The binder covered a patch of helix, strand and loop on the GIY-YIG domain of UvrABC system protein C from Prochlorococcus marinus. The helical part of this surface mixes arginines with exposed nonpolar side chains, and beside it a short strand offers backbone hydrogen bonds and an aspartate.

Target sequence: NDPGCYLMKDGEDRLLYVGKSKKLRNRVRSYFRSGNELSPRISLMVRQVADIELIVTDNESEALTLESNLIKSHQPYFNV

Starting binder, a nanobody (VHH) of 112 residues: EVQLVESGGGLVQAGGSLRLSCVASGITFELANVAWYRQPPGNERDWVATILRREIIYADSVKGRFTVSRDNAKNTLYLQMNSLEPEDTATYYCWDRTNEIWGQGTLVTVSS

A model of the two together, with the target as the first chain:
Amino acid sequence: NDPGCYLMKDGEDRLLYVGKSKKLRNRVRSYFRSGNELSPRISLMVRQVADIELIVTDNESEALTLESNLIKSHQPYFNV
Amino acid sequence: EVQLVESGGGLVQAGGSLRLSCVASGITFELANVAWYRQPPGNERDWVATILRREIIYADSVKGRFTVSRDNAKNTLYLQMNSLEPEDTATYYCWDRTNEIWGQGTLVTVSS
Repeated sequence: NDPGCYLMKDGEDRLLYVGKSKKLRNRVRSYFRSGNELSPRISLMVRQVADIELIVTDNESEALTLESNLIKSHQPYFNV
Repeated sequence: EVQLVESGGGLVQAGGSLRLSCVASGITFELANVAWYRQPPGNERDWVATILRREIIYADSVKGRFTVSRDNAKNTLYLQMNSLEPEDTATYYCWDRTNEIWGQGTLVTVSS
């Protein structure tokens, strides 16, 4: 349960959203847990997810840098 | 039309095992966001696991005891339940999150 980034992808392998976490598996699980309070926008994103890629980093600083680079290079639809 | 049909439920002793199936028509499990849920008697439906193309994500309460697998040739999703406890007693549903389609459910009763 490591720090890093999670890449939310649809059924066509299109990148929908990039996020980072200190504990990747816990963060990813929270999107699916009963009783979660997701915003309407994030809830719509989760309905489209068909695949999640995890990229483990050595620490939080690397996760933050990776997240920023992925957002800049891919401009995922659900990242503002 | 999209249909999901669960089967394999029944009565089992605590500590035992049971394998559930969810057969789909009208969707392809490989490309879908599908989940197992369960509804204990008198309670709300509770998330069990989500099955994605390369990741399977389990609720903490079942991690290490339940295993999901997929048979693409039969368009079937399986839930292998081991080390069953009385609190696992519930009607188990498969759910296509993308299309918001539920199956009819299959009852699992775990006796002490």

Numbering is sequential along each chain and follows no antibody scheme. At the start, the binder's CDR2 reached from the target strand at A50, D51 and I52 across to the helix carrying V28, R29 and F32. CDR1 and CDR3 met the target around V46 and R47, while framework residue W47 lay against target R29, F32 and R33. All the structures and binding effects described here came from computation rather than measurement.

## Trial 1: R53Y and R97Y

Two binder arginines became tyrosines. R53 had formed salt bridges with target D13 and D51 and a backbone hydrogen bond with A50, and R97 had rested on target V46 and R47. Predicted affinity was severely compromised, so the starting sequence remained the working design. The variant could not be placed reliably on the target. Losing the charge beside two aspartates may have mattered, though either change could be responsible.

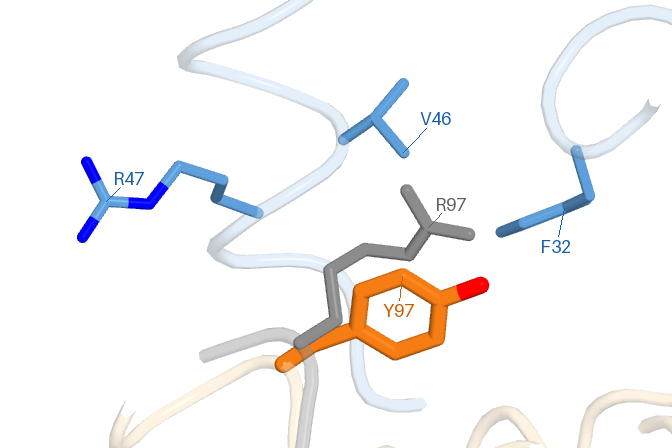
R97Y near target F32, V46 and R47, overlaid on the earlier pose, with the old side chain gray, the new one orange and target residues blue. Dashes in these pictures mark polar contacts in a single prediction; the discussion ignores those that don't recur across predictions.

## Trial 2: L31K, L52Y and Y58F

Binder L31 had only grazed target G11 and A50, L52 had sat against target V49 through I52, and the backbone of Y58 had hydrogen-bonded to target R29. The variant showed far poorer modelled binding and was dropped. No dependable complex emerged, but tyrosine at 52 may have been too large for the space against the strand.

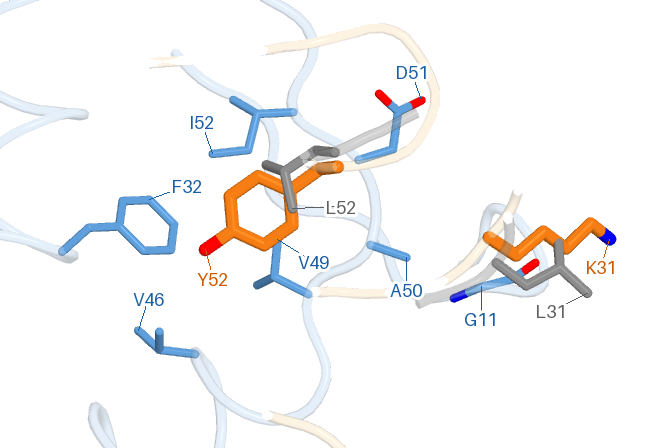
L52Y and L31K overlaid on the earlier pose, with target G11, F32, V46 and V49 through I52.

## Trial 3: N33R and R54Y

In CDR1, N33 had hydrogen-bonded to the target backbone at V46 and V49. In CDR2, R54 had held target D51 through a salt bridge and a backbone hydrogen bond, while lying near the like charge of target K9. Predicted affinity went down sharply, and neither change was kept. The binding geometry was uncertain, although a long arginine would probably struggle to reproduce asparagine's close backbone contacts.

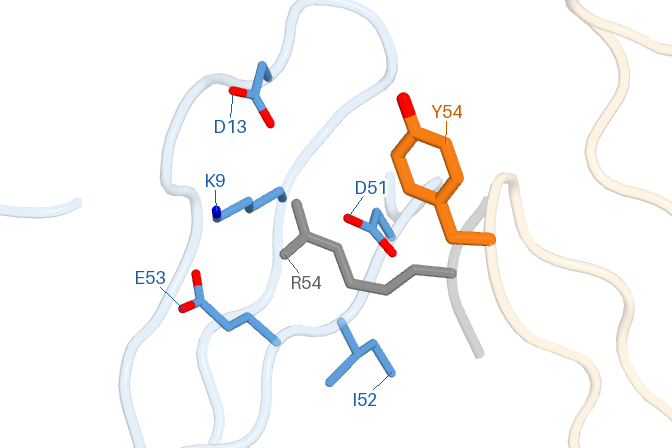
R54Y with target K9, D13, D51, I52 and E53.

## Trial 4: T50I

This single CDR2 change replaced a threonine that had leaned on target F32. Computed affinity was badly compromised, and the working design stood. There was no trustworthy pose to inspect. Isoleucine adds bulk and removes a hydroxyl, so the position may need threonine's size, its polarity or both, despite the aromatic neighbour.

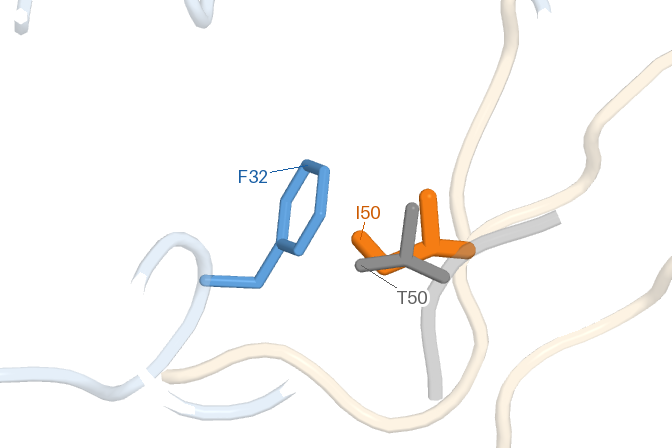
T50I beside target F32.

## Trial 5: N33F, L52W and R54W

Large aromatics replaced three binder residues: N33, bonded to the target backbone at V46 and V49; L52, seated on the strand; and R54, paired with target D51. The variant showed much poorer predicted binding and was set aside. It found no convincing position on the target. Crowding and lost polar contacts are both plausible causes.

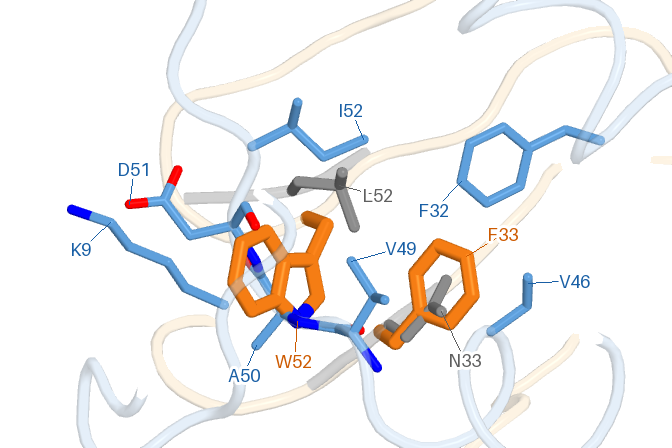
L52W and N33F overlaid on the earlier pose, with target F32, V46 and V49 through I52.

## Trial 6: L52I and R53T

Both CDR2 residues had lain against the target strand, with R53 also bridging to target D13 and D51. Predicted affinity fell steeply, and the working design was retained. The new contacts could not be established. Both replacements branch close to the backbone, which might disturb the fit along the strand, and threonine also gives up the charge.

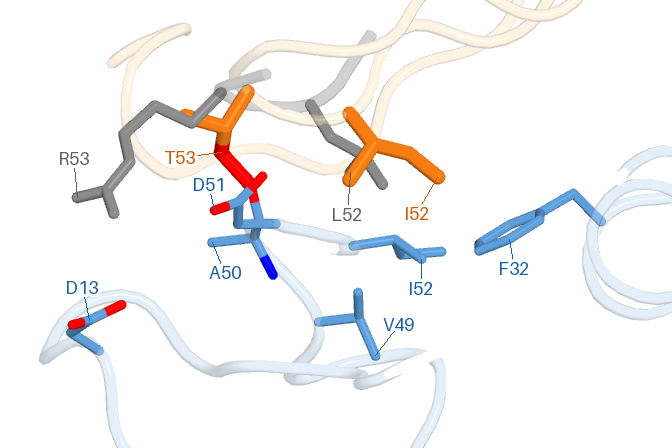
L52I and R53T with target D13, F32 and V49 through I52.

## Trial 7: T50I, I57V and Y58F

These changes faced the target helix, where binder T50 had touched F32, I57 had nestled among V28, R29 and F32, and Y58 had bonded through its backbone to R29. Modelled affinity was heavily compromised, and the variant was discarded. No reliable pose was found. T50I had been enough for a similar loss alone, so little could be learned about the other two.

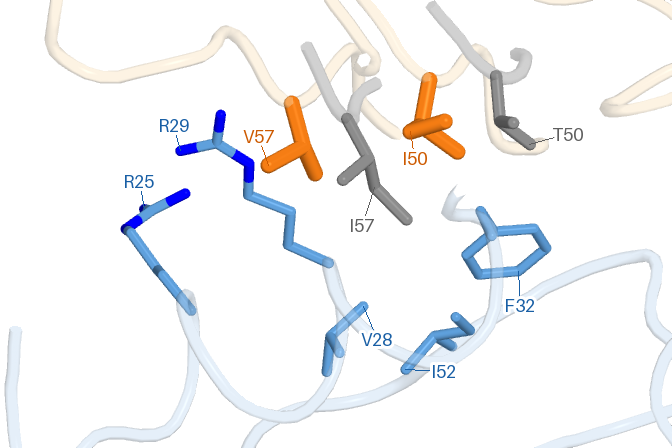
I57V and T50I with target R25, V28, R29, F32 and I52.

## Trial 8: T50V, E55D and Y58D

Binder E55 had formed a salt bridge with target R25, while T50 and Y58 had met target F32 and R29 respectively. The variant showed far weaker computed binding and was not carried forward. Its placement was unresolved. Valine is about the size of threonine, so the result would fit a role for the hydroxyl at 50, but the shorter acid at 55 or the change at 58 could also have contributed.

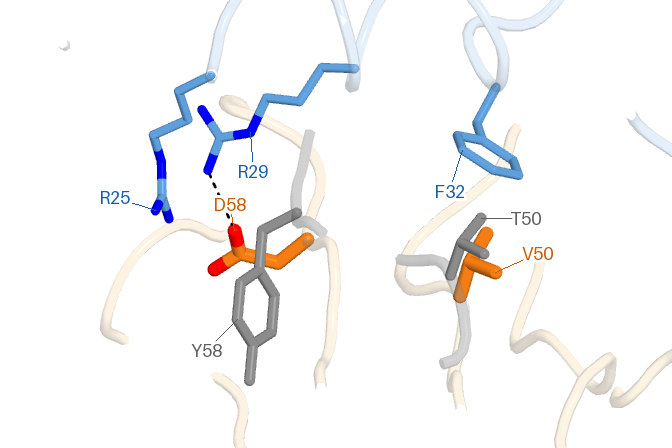
Y58D and T50V with target R25, R29 and F32.

## Trial 9: A59V

Binder A59, at the end of CDR2, had made no lasting contact with the target. Predicted affinity stayed about the same, and the working design kept alanine. Valine made no lasting contact either, which probably explains why the extra bulk mattered so little.

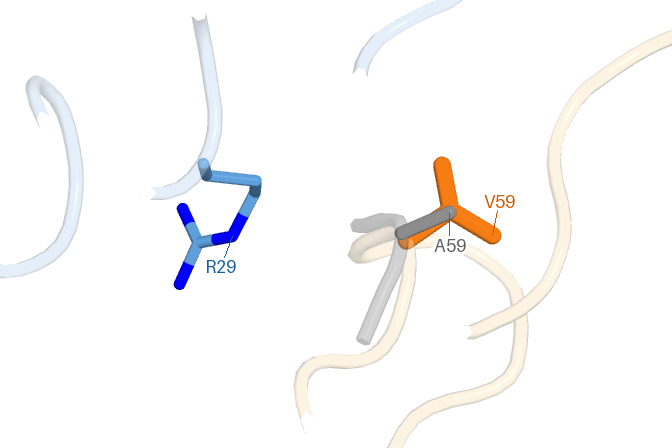
A59V with target R29.

## Trial 10: R53D, I57P and Y58D

Binder R53 had paired with target D13 and D51, I57 had covered target V28, R29 and F32, and the Y58 backbone had bonded to R29. Expected affinity was severely compromised, and none of the changes was kept. No credible complex was obtained. An aspartate at 53 would probably be repelled by the target's acids, and proline could distort the backbone at 57.

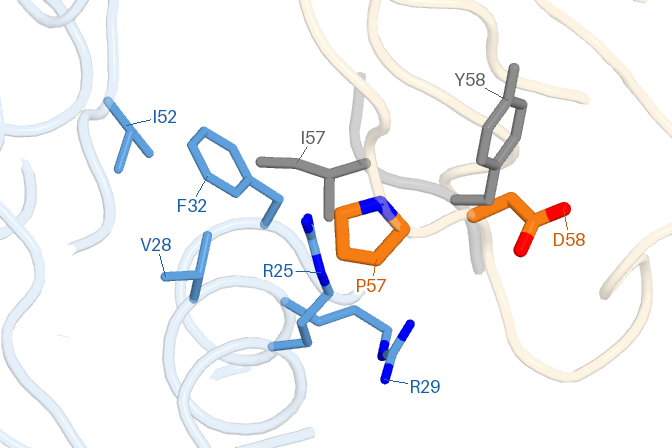
I57P and Y58D overlaid on the earlier pose, with target R25, V28, R29 and F32.

## Trial 11: N33S and Y58H

The side chain of binder N33 had reached the target backbone at V46 and V49, whereas Y58 had used its own backbone to engage target R29. The variant showed poorer predicted binding, and the working design was unchanged. H58 kept the bond to R29, but S33 merely brushed target F32 and V49, and binder T98 lost its backbone hydrogen bond to target R47. The likelier cause was a serine too short to make asparagine's bonds, though it was not tested alone.

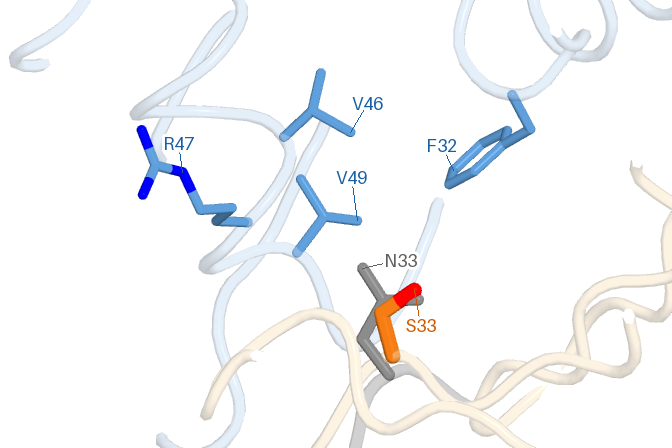
N33S with target F32, V46, R47 and V49.

## Trial 12: I57N

A polar side chain of similar size replaced the binder isoleucine lying on target V28, R29 and F32. Predicted affinity went down a long way, and isoleucine stayed. The variant had no well-defined pose. Valine, phenylalanine and the stem of an arginine form a greasy surface, which an amide would probably cover poorly.

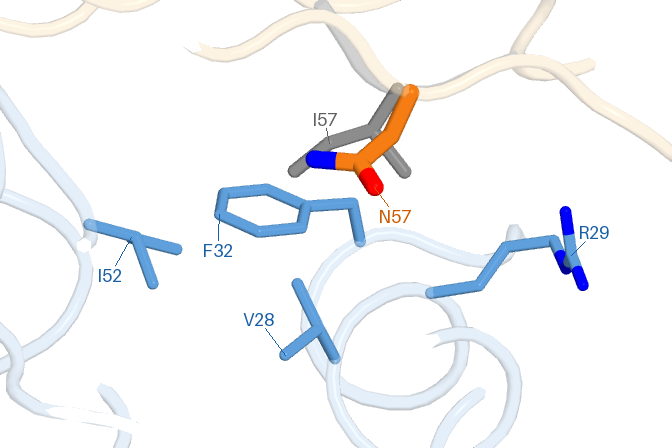
I57N overlaid on the earlier pose, with target V28, R29, F32 and I52.

## Trial 13: L52F and E55R

Binder L52 had fitted against target V49 through I52, and E55 had paired with target R25. Computed affinity was greatly compromised, and both changes were dropped. There were no dependable contacts to read. The reversal would put like charges together at R25, and phenylalanine may not fit where leucine did.

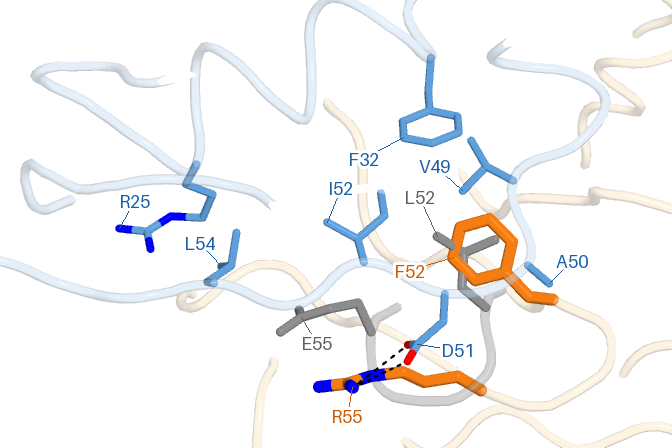
L52F and E55R with target R25, F32, V49 through I52 and L54.

## Trial 14: F29S

Binder F29, in CDR1, had no persistent contact with the target. The variant showed better predicted binding and became the working design. S29 also stayed clear of the interface, but binder A32 and R53 now pressed against target A50, while L52 lost that contact. Removing the ring may have let CDR1 settle differently, although no direct contact explains the gain.

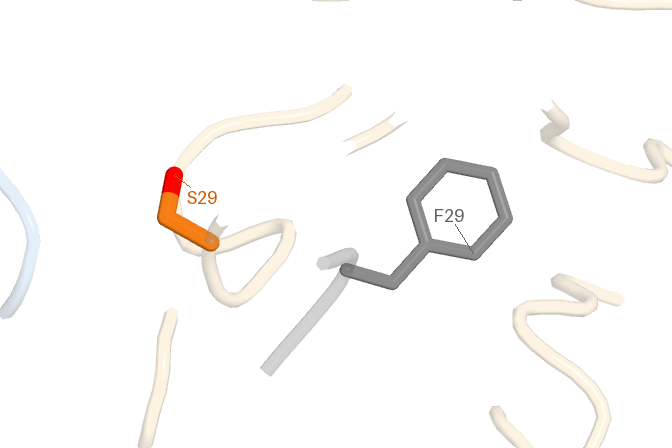
F29S with the two binders superimposed and no target residue close enough to draw.

## Trial 15: N33D and I57N

In the working design, now carrying S29, N33 had bonded to the target backbone at V46 and V49, and I57 had lain on target R29 and F32. Predicted affinity dropped sharply, and the pair was not adopted. The variant could not be positioned with confidence. I57N had already been costly alone, and aspartate may have added to that, since it cannot donate hydrogen bonds to backbone carbonyls.

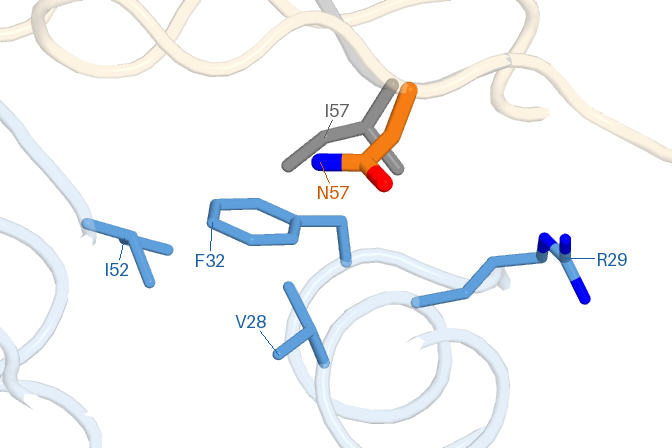
I57N overlaid on the earlier pose, beside target V28, R29, F32 and I52.

## Trial 16: A32T and R54S

Binder A32 had rested on target A50, and R54 had lain against target D51 in a salt bridge. Modelled affinity improved, and both changes joined F29S in the working design. T32 kept the contact with A50 and added a hydrogen bond to its backbone, while S54 bonded to D51 through both backbone and side chain. Binder L52 and I57 also regained contact with target A50 and V28 respectively. Short hydroxyl side chains seemed to suit this strand, though the credit cannot be divided between them.

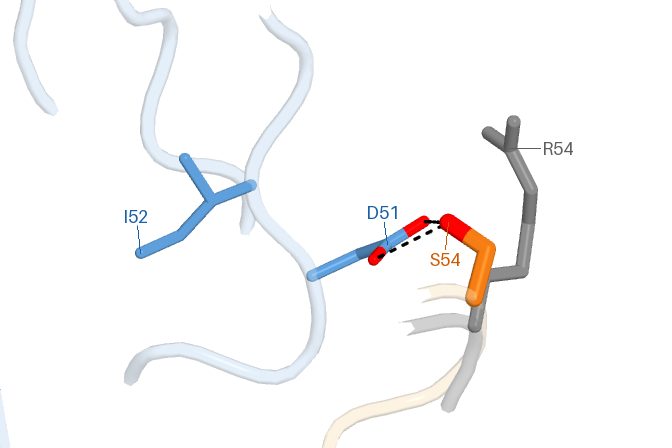
R54S with target D51 and I52.

## Trial 17: E55L, I57L and Y58D

Binder E55 had formed its salt bridge with target R25, I57 had covered target V28, R29 and F32, and Y58 by now only skimmed R29. The variant showed better computed binding, and all three changes entered the working design.

L55 gave up the salt bridge and lightly touched target V28, D51 and I52. L57 kept the same partners as isoleucine, and D58 made a backbone hydrogen bond to target R29. Binder W47 gained packing against target S34, while L52 again lost target A50. The leucines may have covered the nonpolar patch better, and an acid may suit the basic surroundings of R29, but no change was isolated. The earlier losses with Y58D may therefore have come from the changes accompanying it.

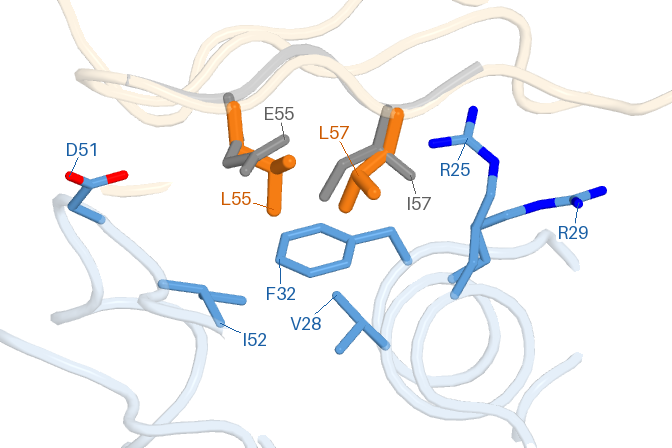
I57L and E55L with target R25, V28, R29, F32, D51 and I52.

## The resulting design

The best design came from trial 17 and carried F29S, A32T, R54S, E55L, I57L and Y58D. It was predicted to bind far better than the start, with a confidently modelled interface.

Final sequence: EVQLVESGGGLVQAGGSLRLSCVASGITSELTNVAWYRQPPGNERDWVATILRSLILDADSVKGRFTVSRDNAKNTLYLQMNSLEPEDTATYYCWDRTNEIWGQGTLVTVSS

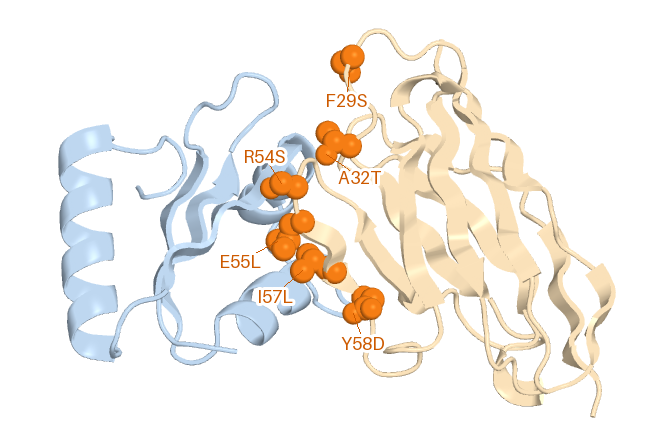
The whole final complex, with the target pale blue, the binder pale orange and side chains that differ from the start as orange spheres.

## What this target wants from a binder

Along the target's V46 to I52 stretch, the predictions favored compact hydrogen-bonding side chains on the binder: threonine at 32, asparagine at 33 and serine at 54. They also favored keeping L52 and R53, since every variant that replaced either did far worse, though always with other changes present. In the final model R53 packed against the strand and bonded to the backbone of target G11 and A50 without its original salt bridges, so its value may go beyond charge.

Over target V28, R29 and F32, the predictions favored threonine at binder position 50 and isoleucine or leucine at 57. Position 58 bonded through its backbone and accepted aspartate, and the salt bridge from 55 was dispensable in the variant that put leucine there. Away from the contact surface, serine was preferred to phenylalanine at binder position 29. The rest of the modelled interface came from binder D46, W47 and D60 around target R29 to S34, and from R97, T98 and E100 around target R47, none of which was tested alone.

The clearest changes to avoid were T50I and I57N, each of which caused a large predicted loss by itself. With less certainty, because they came in combinations, the predictions also disfavored aromatics at binder positions 52 to 54, any tested replacement of N33, proline at 57, and charge reversals at 53 or 55.